# Fitting a nanobody to the helical face of DinB

The site on damage-inducible protein DinB from Gammaproteobacteria poses a mixed chemical problem. Its helices present greasy side chains interspersed with small hydroxyls, beside a loop rich in charge, so a binder must cover nonpolar surface without stranding polar groups. All structures here were predicted, and every effect on binding is a computational judgment of the modelled interface, not a measurement.

Target sequence: MQFAKAFQYKKWANRNLLDYGEQQFSKLPESDGTFFIRILNHTTVVDSLFISRILGEPEKYRGDNTVETPTLSALRDTMNLNDSWLVHYAESAS

Starting nanobody: EVQLVESGGGLVQPGGSLRLSCVGSGRTLKDYYIGWYRQAPGQEPEFLARIIPGVLITYADSVKGRFTISRDLAKSTVYLQMDYLKPEDTAVYYCNALSAYSPAQAWGQGTQVTVSS

Folding the sequences together gives this model.
């Protein structure tokens, strides 16, 4: 129960951060928008590594972020998929 | 439910290349983590590669640098490009889909790859 709730909160928080960023991007210098995206993208990389370990599959990714900065839309899709998977995993582990 | 169909297997000489395709039906592939396994006769199934969207592509050490997984969401297709093929790569190759929203898994029926002179 508490394990799944932590991931549910994380999914909710990530959605709200993305919504806030989408609302604010036209008001920010380009560098602040890029920094915001890259911070959140780092968390998707970390989550993806965690998912790979849960699956018991070898992974050899060497970075903690990507060379390319994704669009906000691409980042949202990735975060939603990873967050949804982690919530499902946590619910089944309870 | 996604249904998966592999294709592109066949006979190839050592050092050659093949591209396998895994076509999904039903829901779009963006809702699944797609990967490839292979199994040679008398061997345990071997994980080869998986795409976790956004960033991570995982490869088994035995194929890293020679095999490349990719996807085309518009065509609902995942590819396994296999280069510098060796006789040891002879196996039935399976694609696999893990749902992000349920415990469901899907497996294709497999495609035979034979590397021989």
């Amino acid at each position: 129960m508490q394990f799944a709730k932590a991931f549910q909160y994380k999914k909710w928080a990530n959605r709200n951060l993305l919504d806030y960023g989408e609302q604010q991007f036209s008001k920010l210098p380009e560098s602040d928008g890029t920094f915001f995206i890259r911070i959140l993208n780092h968390t998707t990389v970390v989550d993806s590594l965690f998912i790979s370990r849960i699956l018991g599959e070898p992974e050899k990714y060497r970075g903690d972020n990507t060379v390319e900065t994704p669009t906000l839309s691409a980042l949202r899709d990735t975060m939603n998929l990873n967050d949804s998977w982690l919530v499902h995993y946590a619910e089944s582990a309870s | 439910e996604v249904q998966l169909v592999e294709s592109g297997g066949g006979l190839v000489q050592p050092g050659g290349s093949l591209r396998l395709s895994c076509v999904g039906s039903g829901r779009t592939l963006k809702d699944y983590y797609i990967g490839w396994y292979r199994q040679a006769p008398g061997q345990e199934p071997e994980f080869l590669a998986r795409i976790i969207p956004g960033v991570l592509i995982t490869y088994a050490d035995s194929v890293k640098g020679r095999f490349t997984i990719s996807r085309d969401l518009a065509k609902s297709t995942v590819y396994l490009q296999m280069d510098y093929l060796k006789p040891e790569d002879t196996a039935v190759y399976y694609c696999n889909a893990l749902s992000a929203y349920s415990p469901a898994q899907a497996w294709g029926q497999g495609t035979q790859v034979t590397v021989s002179s």

Numbering is sequential along each chain, not an antibody scheme. Initially, the binder's Y33 in CDR1 lay against target I51, L81 and W85. CDR2 covered target V45, S48 and L49, with its R50 forming a salt bridge to target E57, while CDR3 reached target L55 and the helix bearing W85. Each candidate added binder mutations to the baseline, the best design up to that point.

## Candidate 1

With L56→Y + T58→A in CDR2, the modelled interaction got stronger. Tyrosine kept the leucine's contacts with target S48, L49 and Y61 and added hydrogen bonds to S52 and the S48 backbone. A ring tipped with a hydroxyl plausibly suits this partly polar patch. Alanine gave up the threonine's contact with target E59 and only grazed P58. Their contributions were not separated, and both entered the baseline.

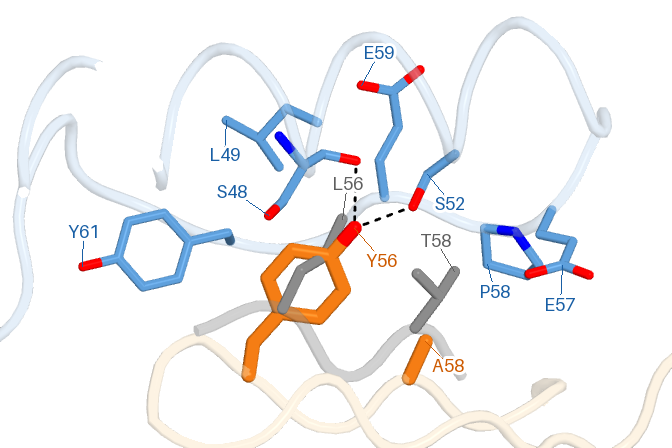
L56→Y + T58→A near target S48, L49, S52, P58, E59 and Y61, with old side chains gray, new ones orange and target residues blue. Each close-up shows one of several predicted models, with close polar atoms joined by dashes; the description keeps to bonds found in a majority of the models.

## Candidate 2

Y33→F + G54→S was predicted to be deleterious. Phenylalanine settled against target I51, L81 and W85 but could not make the tyrosine's hydrogen bonds to N82 and the T78 backbone. In CDR2, serine gained a hydrogen bond to target T78. CDR3 lost contacts with target W85 and H88, so the cost may have been spread across the interface. The baseline stood.

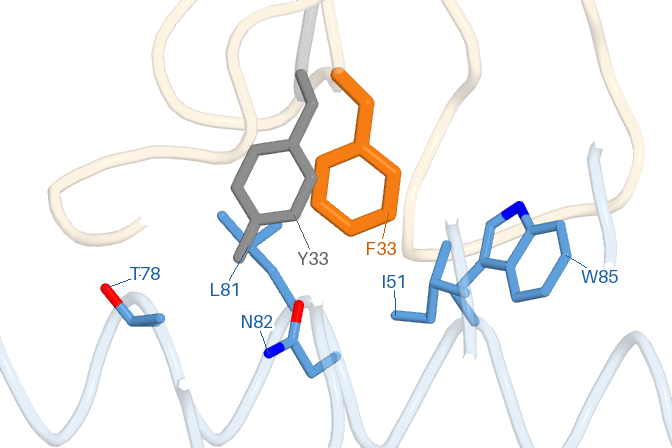
Y33→F among target I51, T78, L81, N82 and W85.

## Candidate 3

G54→E + Y56→Q was expected to give a weaker binder. Glutamate hardly reached target A74 and T78. Glutamine retained contact with target Y61 but lost the tyrosine's hold on S48, L49 and S52, which may explain the decline. Neither was kept.

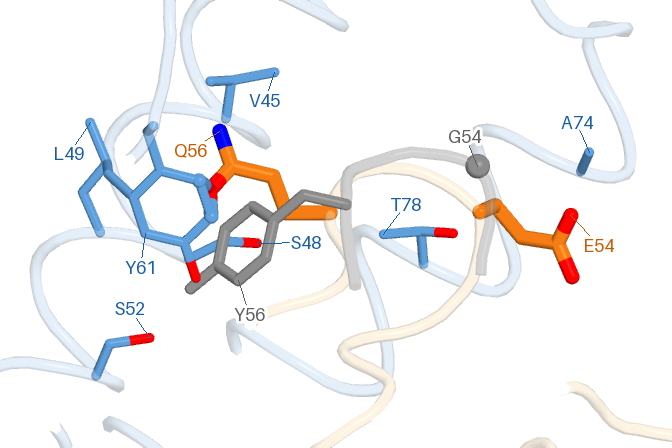
Y56→Q + G54→E with target S48, L49, S52, Y61, A74 and T78.

## Candidate 4

Y33→F + I52→M was predicted to be neutral. Phenylalanine again traded hydrogen bonds for nonpolar contact, and methionine in CDR2 reached target I51 as well as S48. The binder shifted, bringing its P53 against target T78 and L81 while losing contact with V45, P58 and D77. Gains and losses may have cancelled, and the baseline was unchanged.

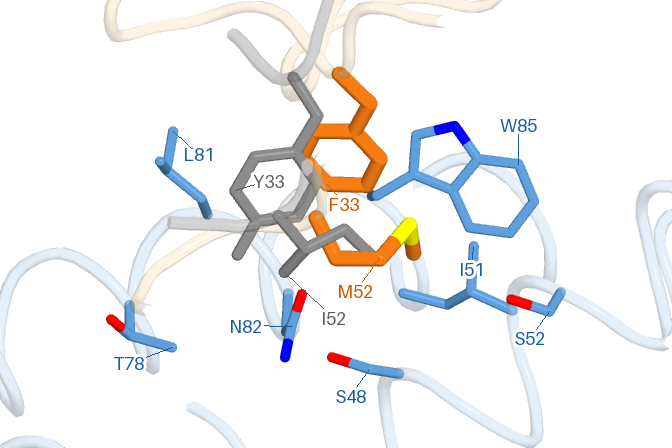
Y33→F + I52→M beside target S48, I51, L81 and W85.

## Candidate 5

P53→L + S99→I was computed to be strongly unfavorable and was dropped. Binder P53 in CDR2 had only skimmed target T78, and S99 in CDR3 had done likewise at W85. The larger side chains might have crowded these spots, but the complex was too uncertain to show this.

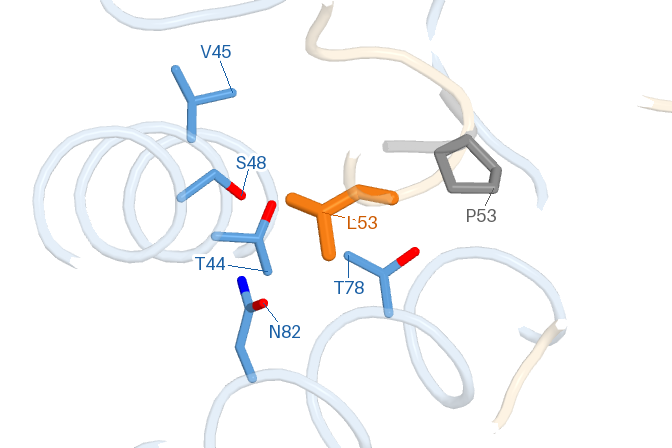
P53→L near target T44, V45, S48 and T78.

## Candidate 6

The modelled interaction became much weaker with Y56→G + Y101→F + S102→P, leaving the baseline in place. No reliable arrangement emerged. Glycine removed the ring that had covered target S48, L49 and Y61, an evident possible cost. The CDR3 residues had been marginal neighbors of target W85 and H88, though proline could have altered that loop's shape.

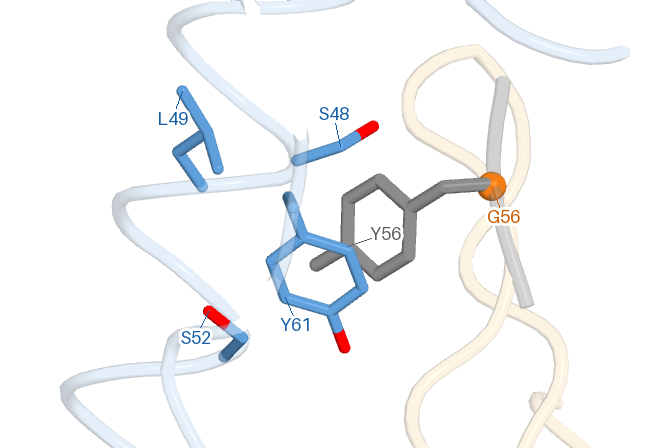
Y56→G beside target S48, L49, S52 and Y61.

## Candidate 7

R50→Y + V55→L + A100→L was expected to bind far more weakly and was not kept. Tyrosine could not supply arginine's charge to target E57. The leucines added bulk where binder V55 had met target V45 and the A100 backbone had bonded to target H88. Without a dependable model, the cause remained open.

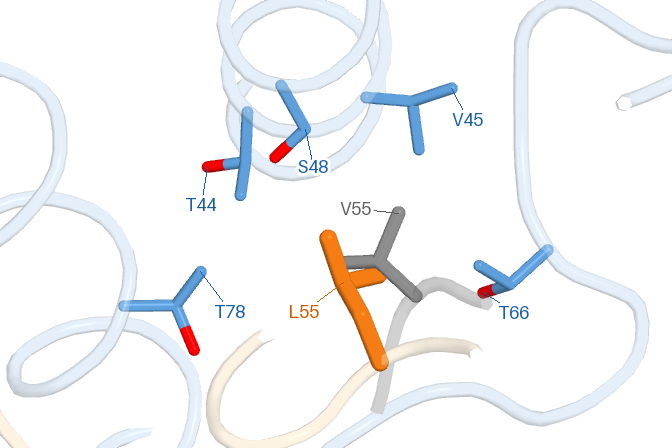
V55→L laid onto the earlier design's pose, near target T44, V45, S48, T66 and T78.

## Candidate 8

For Y32→F + Y56→Q + S102→F, the prediction was strongly deleterious, and the baseline held. Binder Y32 in CDR1 had been peripheral to target L81, as S102 was to W85 and H88. The binder could not be placed reliably. Y56→Q had accompanied a milder decline in candidate 3, so its companions probably mattered too.

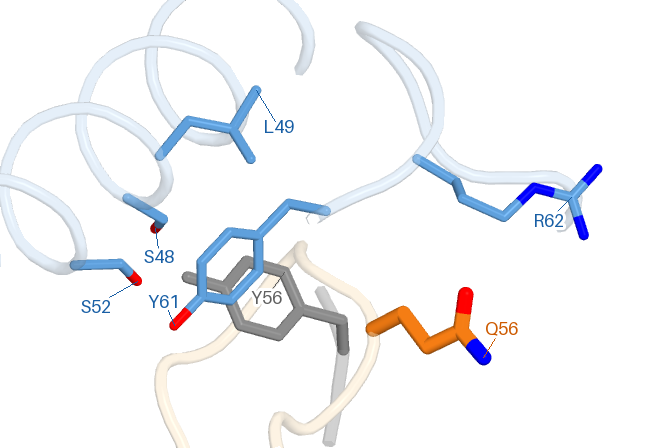
Y56→Q with target S48, L49, S52, Y61 and R62.

## Candidate 9

L98→V + S99→I in CDR3 made the modelled interaction much weaker and was discarded. Leucine had spanned target L55 and W85, which valine might be too short to do. However, S99→I also appeared in candidate 5, and the uncertain structure could not distinguish these explanations.

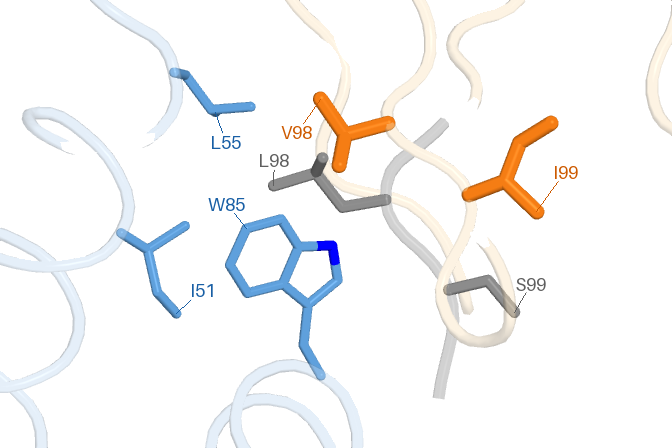
L98→V + S99→I near target I51, L55 and W85.

## Candidate 10

I52→V + Y56→N was computed to be highly unfavorable, so the baseline remained. Both mutations shortened side chains that had rested on target S48, and asparagine removed the ring beside L49 and Y61. Poorer coverage of this helix was a plausible cause, although no trustworthy complex was obtained.

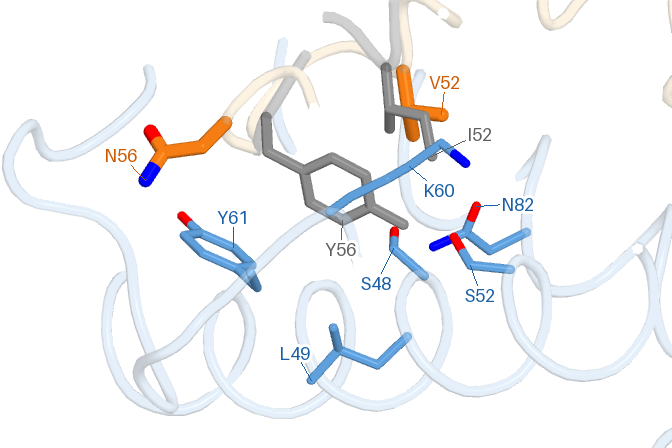
Y56→N + I52→V around target S48, L49, S52 and Y61.

## Candidate 11

A much weaker binder was expected from I52→L + Y101→F, and neither mutation was retained. Isoleucine had contacted target S48, while tyrosine had only brushed H88. The new placement was unresolved, and the old contacts did not explain so large a loss from such conservative changes.

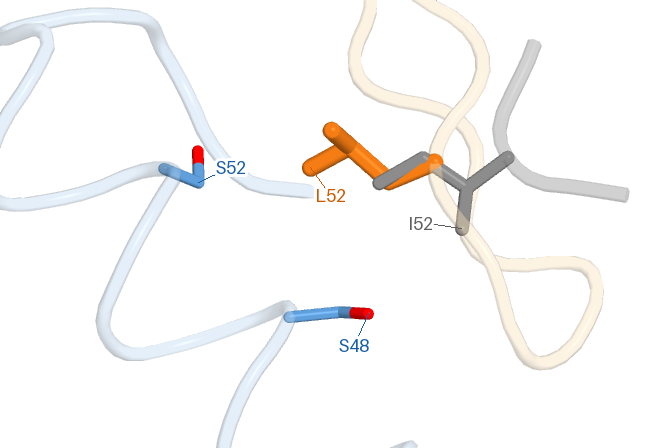
I52→L next to target S48 and S52.

## Candidate 12

Y33→F + I52→M + P53→G was predicted to be beneficial and became the baseline. Phenylalanine and methionine again met at target I51. Glycine made little contact, but the binder's G54 backbone bonded to target T78, and its V55 moved from target V45 to P70 and A74. Binder Y56 lost its bond to the target S48 backbone.

Only P53→G distinguished this candidate from the neutral candidate 4, so glycine made the difference in this background. Removing proline's rigid ring probably let CDR2 settle differently.

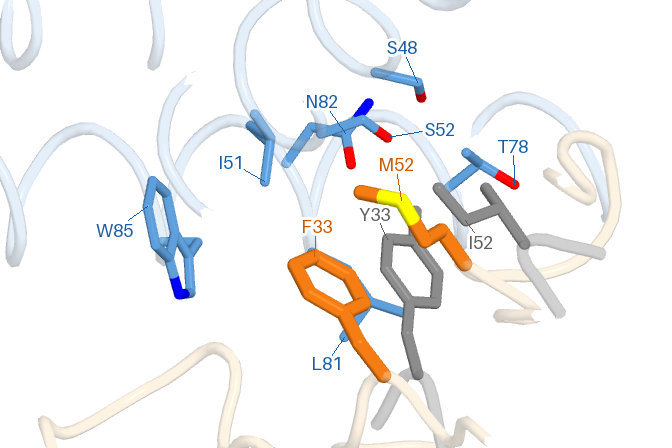
Y33→F + I52→M with target S48, I51, T78, L81 and W85.

## Candidate 13

G54→S + L98→I was computed to be favorable, and both joined the baseline. Serine kept the backbone bond to target T78, gained contact with A74, and hydrogen-bonded to D77 through both backbone and side chain. Isoleucine preserved the contact with target L55.

The new contacts pointed toward serine, though it was not tested alone. G54→S had also been part of the unfavorable candidate 2, suggesting that any benefit depended on the surrounding loop.

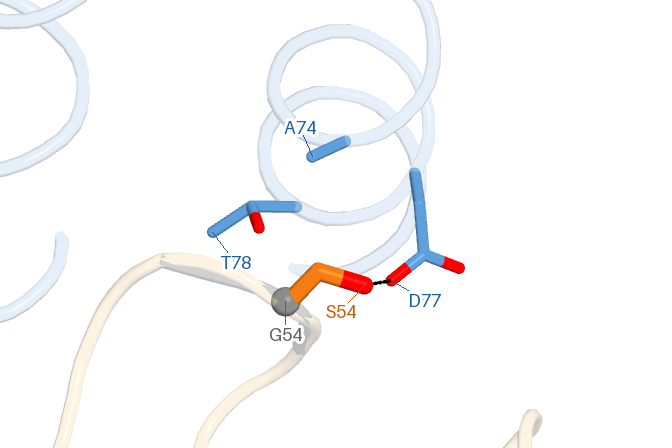
G54→S beside target A74, D77 and T78.

## Candidate 14

M52→D + V55→Y + Y56→E greatly weakened the modelled interaction and was set aside. Acids replaced the methionine on target S48 and I51 and the ring on V45, S48, L49 and R62, while tyrosine enlarged the residue facing P70, A74 and T78. Burying charge against nonpolar surface was a likely penalty, but no credible structure confirmed it.

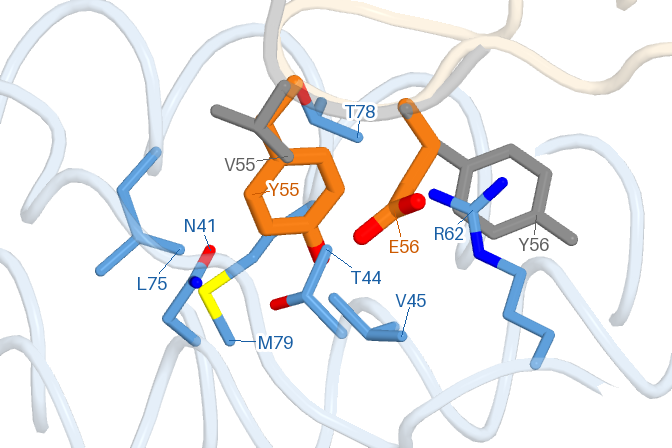
V55→Y + Y56→E laid onto the earlier design's pose, near target T44, V45, R62, L75 and T78.

## Candidate 15

R50→N + Y59→D in CDR2 was predicted to be severely deleterious, and the baseline stayed. Asparagine could not form the salt bridge to target E57, and aspartate introduced negative charge at a position whose backbone had bonded to target E59. Both changes looked ill suited to this acidic loop, although the binder's placement was uncertain.

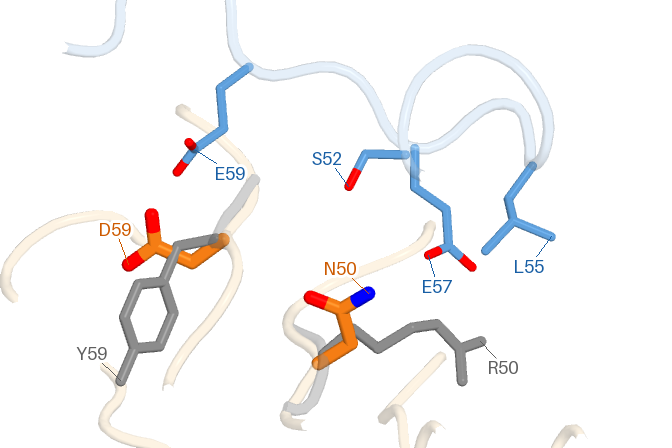
R50→N + Y59→D laid onto the earlier design's pose, near target L55, E57 and E59.

## Candidate 16

With G53→V + Y56→L, a far weaker binder was expected, and neither was adopted. Leucine kept target S48 but lost V45, L49 and R62. Valine pressed against target T78, while neighboring binder S54 lost its A74 contact and side-chain bond to D77. Added bulk may have displaced the loop just as the smaller leucine reduced its coverage.

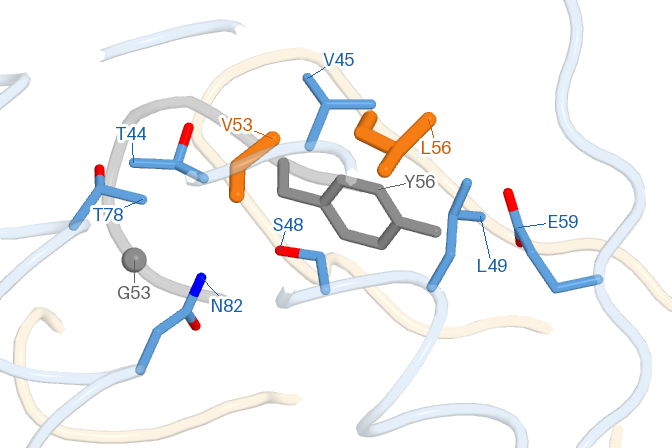
Y56→L + G53→V with target V45, S48, L49 and T78.

## Candidate 17

S54→R + Y59→I + A100→Y was computed to be unfavorable, leaving the baseline intact. Arginine gained a salt bridge to target D77 and hydrogen bonds to S73, and isoleucine retained the backbone bond to E59. Tyrosine contacted target S84 and W85 but lost alanine's backbone bond to W85. Binder Y101 also left target L81 and S84, and K64 lost its salt bridge to target E59. These losses may have outweighed the gains.

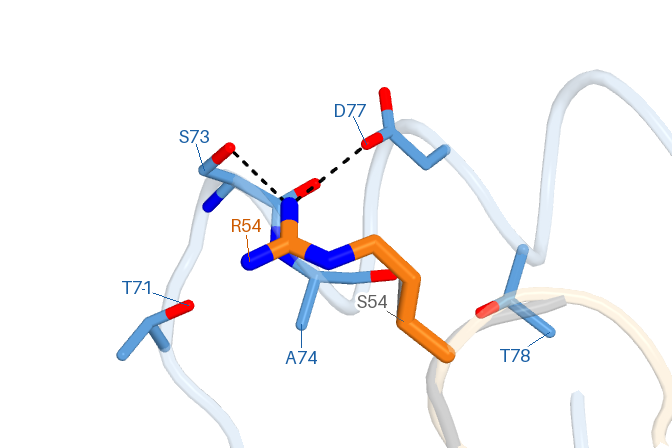
S54→R near target S73, A74, D77 and T78.

## The resulting design

Candidate 13 was the best overall, with a confidently modelled interface and much stronger predicted binding than the start. It carried Y33→F + I52→M + P53→G + G54→S + L56→Y + T58→A + L98→I.

Final sequence: EVQLVESGGGLVQPGGSLRLSCVGSGRTLKDYFIGWYRQAPGQEPEFLARIMGSVYIAYADSVKGRFTISRDLAKSTVYLQMDYLKPEDTAVYYCNAISAYSPAQAWGQGTQVTVSS

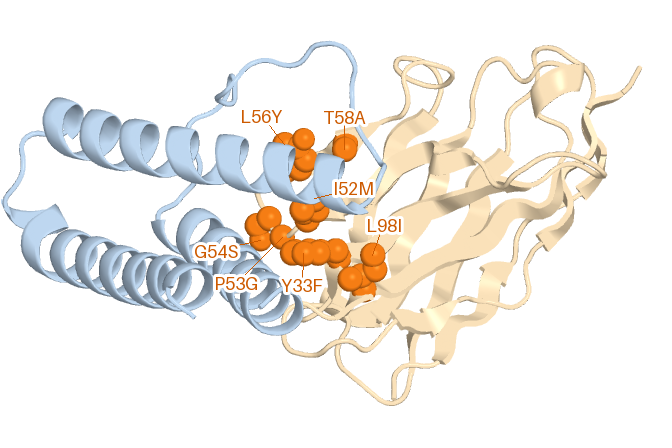
The whole final complex, with the target pale blue, the binder pale orange and side chains that differ from the start as orange spheres.

## What the predictions favor

The predictions favored nonpolar coverage of the helices: binder F33 against target I51, L81 and W85, M52 against S48 and I51, and I98 against L55. Tyrosine was preferred at binder position 56, over target V45, S48, L49 and R62. Every candidate replacing it fared worse, though always alongside other mutations.

Along CDR2, the preference was for compact residues: glycine at 53, serine at 54 to hydrogen-bond with target D77, and valine at 55 against target P70, A74 and T78. Positive charges met the target's acids, with binder R50 at E57, K64 at E59 and R71 at D77. In CDR3, small A100 made a backbone bond to target W85, and Y101 lay on target L81 and S84.

The combinations to avoid were those that removed binder R50, put acids at 52 and 56, or added bulk at 53, 55, 99 or 100. Because mutations came in groups, these are cautions rather than single-residue rules. Combinations also deserve testing together, since F33 and M52 brought a predicted gain only once glycine occupied position 53.